Reshaping a minibinder against a Niabella peroxiredoxin

The starting design is a 78-residue helical minibinder that rests its first two helices against a peroxiredoxin from Niabella. Every structure and outcome described here is computed, and none has been measured.

Target sequence: MTKWRLTLLVYMIAAGGATAQTVVTPAAAPPFSLPDQNGTPVSLEKYRKSMVLVQFWASWCLPCRIENRRLVKQYPRFNDLPFEILSISVDVDRAQWKNAIAADKMAWPQLLDDTNKAGCAACRWGAGTLPASFLIDPEGRIIAVDAASLLTGDPRGFRKLLQKRLAPGSR

Starting design: SDEERRRRLKEYAHMFLSDEIDDAKNEKEARQALKDAKDIVTLIAKNLGLEEGKAEFLKLAEDAFEELLKKKKEREGQ

The predicted pose of the binder on its target:
Amino acid sequence: MTKWRLTLLVYMIAAGGATAQTVVTPAAAPPFSLPDQNGTPVSLEKYRKSMVLVQFWASWCLPCRIENRRLVKQYPRFNDLPFEILSISVDVDRAQWKNAIAADKMAWPQLLDDTNKAGCAACRWGAGTLPASFLIDPEGRIIAVDAASLLTGDPRGFRKLLQKRLAPGSR
Amino acid sequence: SDEERRRRLKEYAHMFLSDEIDDAKNEKEARQALKDAKDIVTLIAKNLGLEEGKAEFLKLAEDAFEELLKKKKEREGQ
């Protein structure tokens, strides 16, 4: 009992940089059409031909706010690649949502999910614990989970992952 | 449990402030980070029903800020 708990703790610390469990067999991402800050519907299909990081968050989720600010710091490193971030909030209060977007200085598309409606995006993507994030390939398939942690924790490795998936003959 | 939620809130608030203060270019930016942290704590208290503990969490954010700012000034004073 005691040995395995200590070993597990040490192993988890040492394995914290391992990304093999976050890269997954590609599977079609559940579709969505969600309003942006102006009420204009935005769908994932608009971003075919790009790599997309889809992030689920809320203004009252402190680890989400930390992630937001880390993404803002790292995102400019990828300006030369066809790569987009889409953030989907589960906020009920639109003012809290918009204030948090401004405070965190997120300049990428910001969408609002309605978790009270059947077929909500957070529900269909299995984002029951926040934050949750997914990397989507140019064909609309999920190829990694916890993608924001990959980006912020290892930006150089994340860049190599993007380049590998964007290379000709990569499917 | 309430104790575990309070501990995690303290840890995340400290992490938030540590990141922001490390990146702050001047004291004005560092104090903006404190304001942001207090605003977030207020939202958490409201949305998770932790209003009775709000004053405690605001004080924890202020104490973490003062400690982290002092450490940053010591590093840059070399």

From helix 1, the binder's Tyr12, Met15 and Phe16 cover a hydrophobic patch made of the target's Leu62, Pro63 and Ile66. From helix 2, Ile40, Leu43, Ile44 and Asn47 settle around the target's Trp60 and Leu62. Alongside, the binder's acidic Asp19, Glu20, Asp23 and Asp36 form salt bridges with the target's Arg69, Arg70 and Lys73. Each variant is built on, and compared with, the best design so far, called the incumbent.

The first replacement, Tyr12→Asp in helix 1, is predicted to boost binding. Tyrosine lies against the target's Leu62, Pro63 and Ile66, while aspartate lets go of Ile66, and some packing elsewhere disappears too. Lost contacts do not explain a gain, though a small acidic residue may suit the basic surface nearby. Asp12 is carried forward.

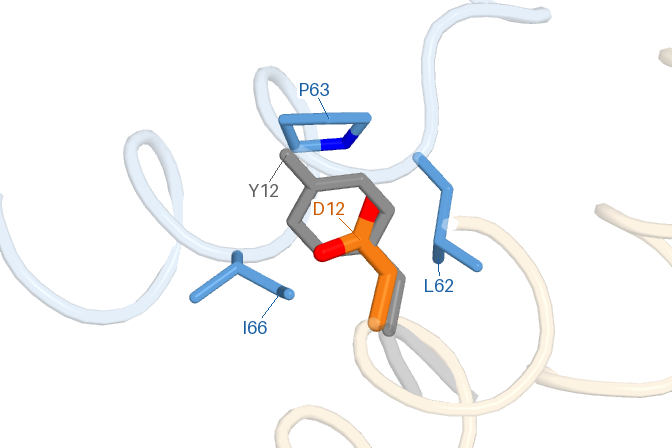
Tyr12→Asp, with the old side chain in gray, the new one in orange and the target's Leu62, Pro63 and Ile66 in blue. In every panel, a dashed line is a polar contact in that particular model; the text counts only contacts that most of the models share.

With Asp36→Tyr in helix 2, computed binding goes down sharply. The tyrosine touches the target's Arg69 and hydrogen-bonds to its Ala103 and Asp104, but aspartate's salt bridge to Arg69 is gone, and the binder's Leu43 leaves the target's Trp60. The new contacts apparently cannot make up for those losses, so Asp36 stays.

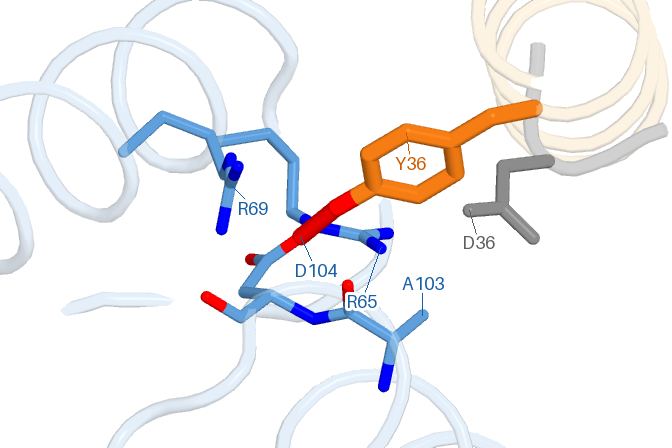
Asp36→Tyr beside the target's Arg65, Arg69, Ala103 and Asp104.

Asp12→Phe ranks far worse than the incumbent. The ring keeps aspartate's contacts with the target's Leu62 and Pro63 and also reaches its Ala15. Since both tyrosine and phenylalanine trail aspartate, this position seems to prefer a small or charged side chain, despite its hydrophobic neighbors.

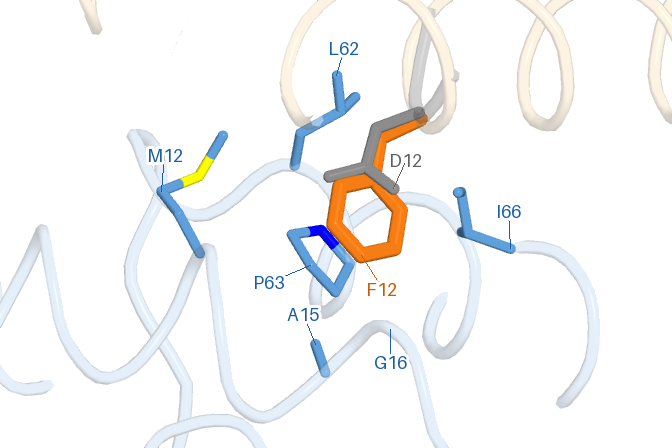
Asp12→Phe near the target's Ala15, Leu62, Pro63 and Ile66, with the old binder laid onto the new pose.

In helix 3, Glu76→Asp leaves computed binding about where it was. Neither side chain has a lasting contact with the target, which probably explains the indifference. The incumbent keeps Glu76.

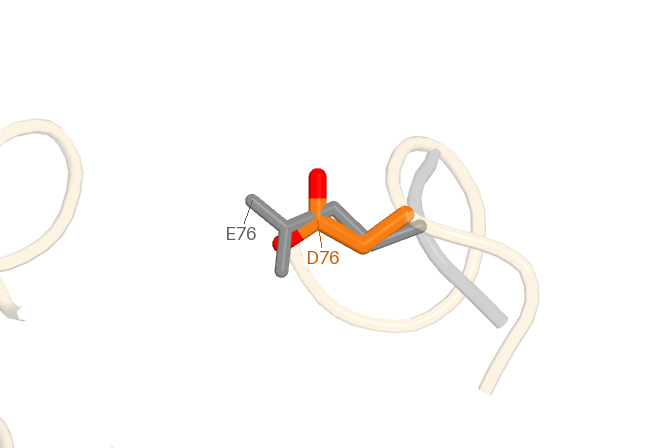
Glu76→Asp, with no target residue close enough to draw.

A variant with Asn47→Tyr in helix 2 is predicted to bind more weakly and is set aside. Like asparagine, tyrosine leans on the target's Trp60 and hydrogen-bonds to its Gln96, and it adds packing against Gln96. These contacts offer no clear reason for the decline.

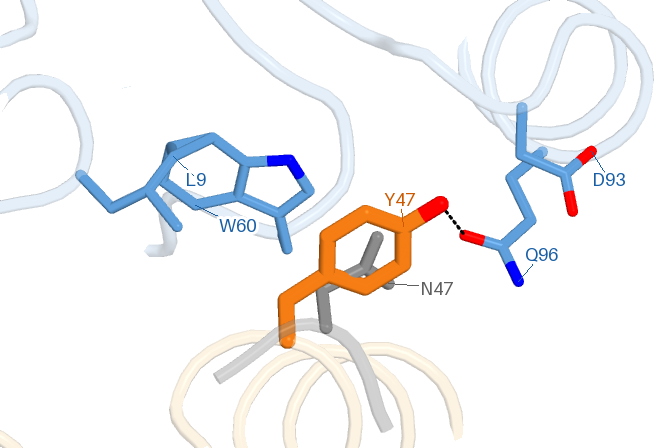
Asn47→Tyr near the target's Trp60, Asp93 and Gln96, with the old binder laid onto the new pose.

Asp36→Glu makes the design less likely to bind, by the model. The salt bridge to the target's Arg69 survives, so charge alone seems insufficient. Taken with the tyrosine result, this suggests that the position wants a short acid, perhaps because a longer, more flexible one costs more to hold in place.

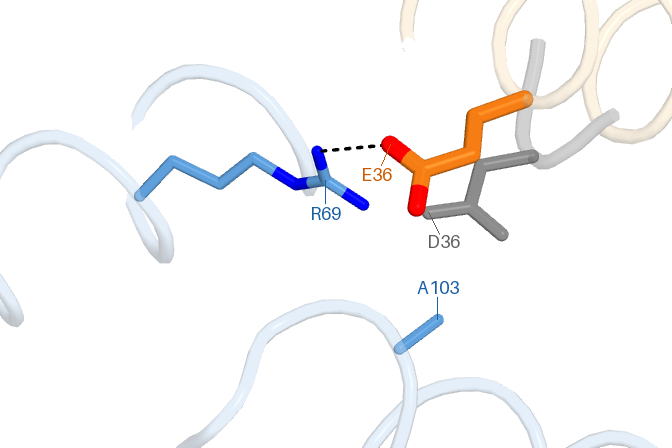
Asp36→Glu with the target's Arg69 and Ala103.

Leu9→Ile in helix 1 ranks better and becomes the incumbent. Either side chain only grazes the target's Leu62, but the binder's Ile44 now regains contact with that residue. The benefit may be a subtle change in seating, although the same Ile44 contact also appears in variants that rank worse.

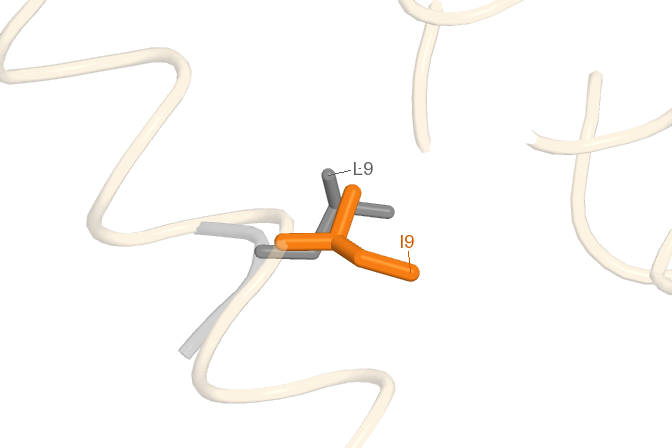
Leu9→Ile, with the old binder laid onto the new pose and no target residue near enough to draw.

Glu20→Asn, also in helix 1, makes little difference to predicted binding and is not kept. A hydrogen bond to the target's Arg69 replaces glutamate's salt bridge and packing there. A neutral partner may be enough because the binder's Asp36 still pairs with that arginine.

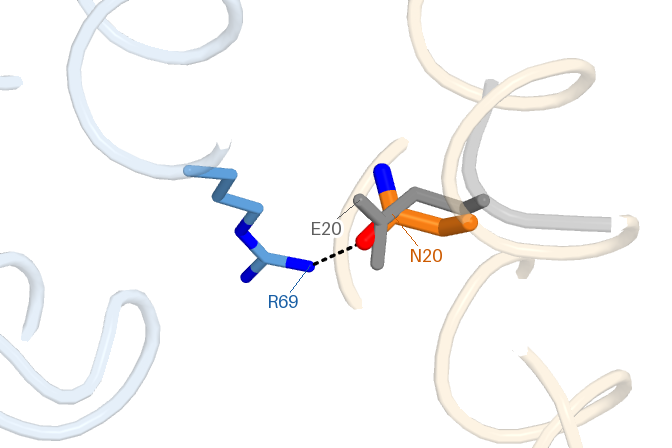
Glu20→Asn facing the target's Arg69.

The variant carrying Ile40→Glu in helix 2 is far less likely to bind, by the model. Isoleucine nestles against the target's Leu62 and Arg65, whereas with glutamate the binder cannot be placed reliably at all. A plausible reason is the cost of burying a charge against leucine, even with an arginine close by.

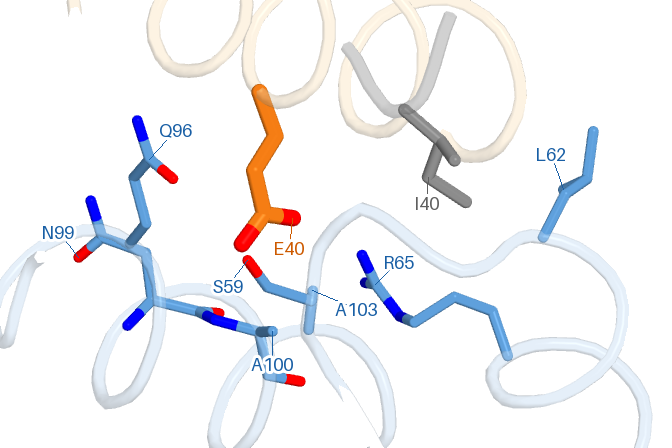
Ile40→Glu laid onto the earlier design's pose, near the target's Ser59, Leu62, Arg65 and Gln96.

Met15→Trp in helix 1 is predicted to diminish binding greatly. Tryptophan retains methionine's contact with the target's Ile66 and extends to its Arg70, so no lost contact accounts for the drop. The rigid ring may simply fit less well than flexible methionine, which remains in place.

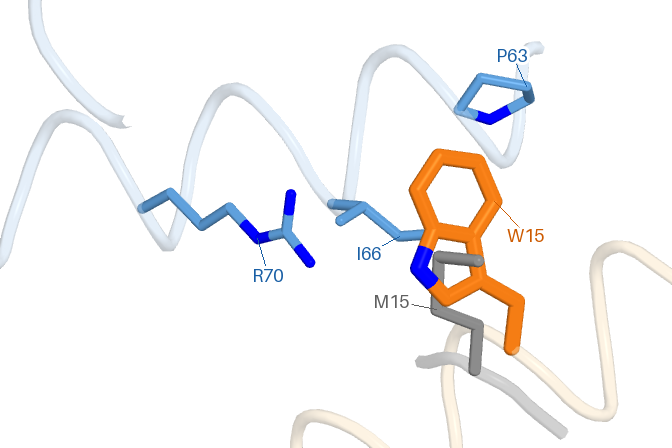
Met15→Trp beside the target's Pro63, Ile66 and Arg70.

Asp39→Asn in helix 2 ranks about level with the incumbent and is not adopted. Neither residue engages the target consistently, so this charge appears to matter little.

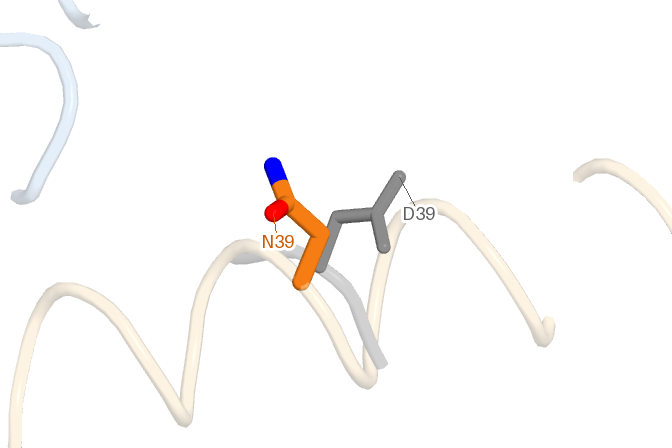
Asp39→Asn, with no target residue within drawing range.

One turn along the helix, Thr42→Asn leaves computed binding essentially unchanged. This position has no stable hold on the target before or after, and Thr42 stays.

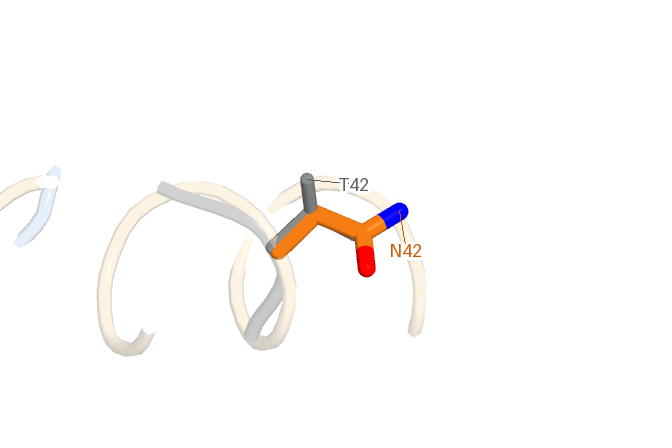
Thr42→Asn, with no target residue near enough to show.

Ile40→Trp ranks far worse. The fit of isoleucine against the target's Leu62 and Arg65 gives way to a complex too uncertain to read contacts from. Tryptophan is hydrophobic but much larger, which suggests that room here is limited.

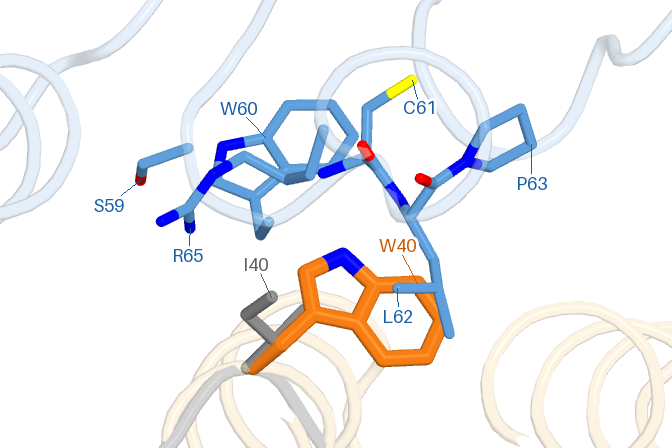
Ile40→Trp laid onto the earlier design's pose, by the target's Ser59, Trp60, Leu62 and Arg65.

With Ile40→Met, the design is predicted to bind much more weakly. Methionine still meets the target's Leu62 and Arg65, but the binder's Asn47 loses its hydrogen bond to the target's Gln96. Similar size and greasiness are apparently not enough, and isoleucine's branched shape may be what seats helix 2.

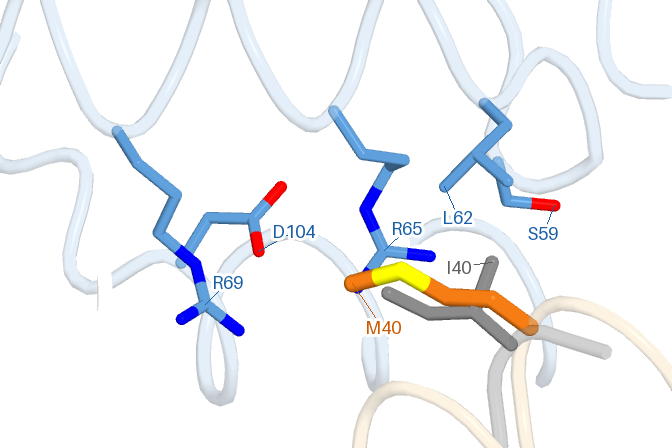
Ile40→Met among the target's Ser59, Leu62, Arg65, Arg69 and Asp104.

After Ala13→Leu in helix 1, computed binding goes up. Alanine scarcely reaches the target's Leu62, while leucine rests against it, probably filling spare space beside the hydrophobic patch. Leu13 joins the incumbent.

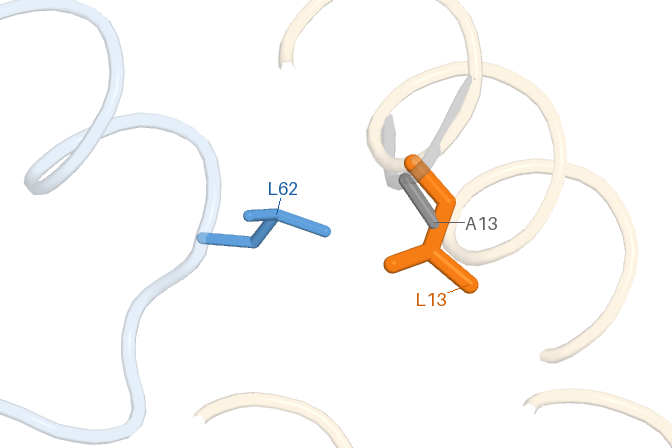
Ala13→Leu next to the target's Leu62.

Ile40→Asp is predicted to diminish binding severely and is discarded. Where isoleucine sits against the target's Leu62 and Arg65, aspartate yields no dependable binding arrangement. As with glutamate, a charge seems a poor substitute for a closely fitting nonpolar side chain.

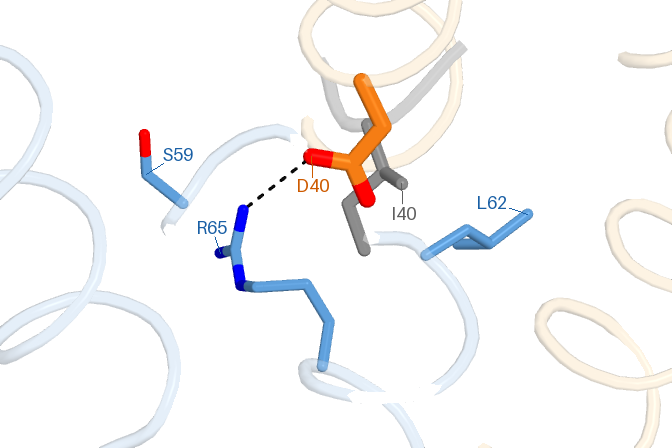
Ile40→Asp laid onto the earlier design's pose, with the target's Ser59, Leu62 and Arg65.

The best design overall combines Tyr12→Asp, Leu9→Ile and Ala13→Leu. It ranks far better than the start, and its interface is predicted with confidence. In this complex the binder's Arg5, Arg8, Ile9 and Leu48 also gather around the target's Tyr11, though no variant isolates what that cluster contributes.

Final design: SDEERRRRIKEDLHMFLSDEIDDAKNEKEARQALKDAKDIVTLIAKNLGLEEGKAEFLKLAEDAFEELLKKKKEREGQ

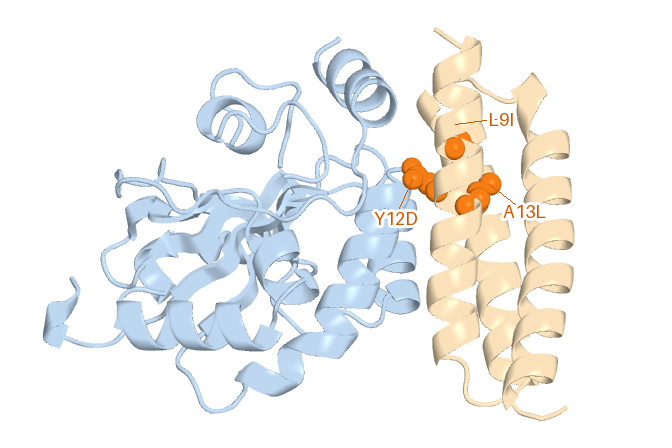
The whole final complex, with the target in pale blue, the binder in pale orange and the side chains changed by Leu9→Ile, Tyr12→Asp and Ala13→Leu as orange spheres.

For this target, the predictions favor closely fitted hydrophobic side chains around its Leu62 and Ile66. On the binder, that means isoleucine at 40 above all, leucine at 13, methionine over tryptophan at 15 and isoleucine over leucine at 9. The binder's Phe16, Leu43 and Ile44 complete this surface, though they are never varied.

Around that core, the predictions favor short polar residues on the binder: aspartate at 12, aspartate at 36 to pair with the target's Arg69, and asparagine at 47 facing its Trp60 and Gln96. Binder positions 20, 39, 42 and 76 tolerate the mild replacements tried. The things to avoid are a charge or a different shape at 40, a longer acid at 36, and aromatic rings at 12, 15, 36 or 47, even where they add contacts.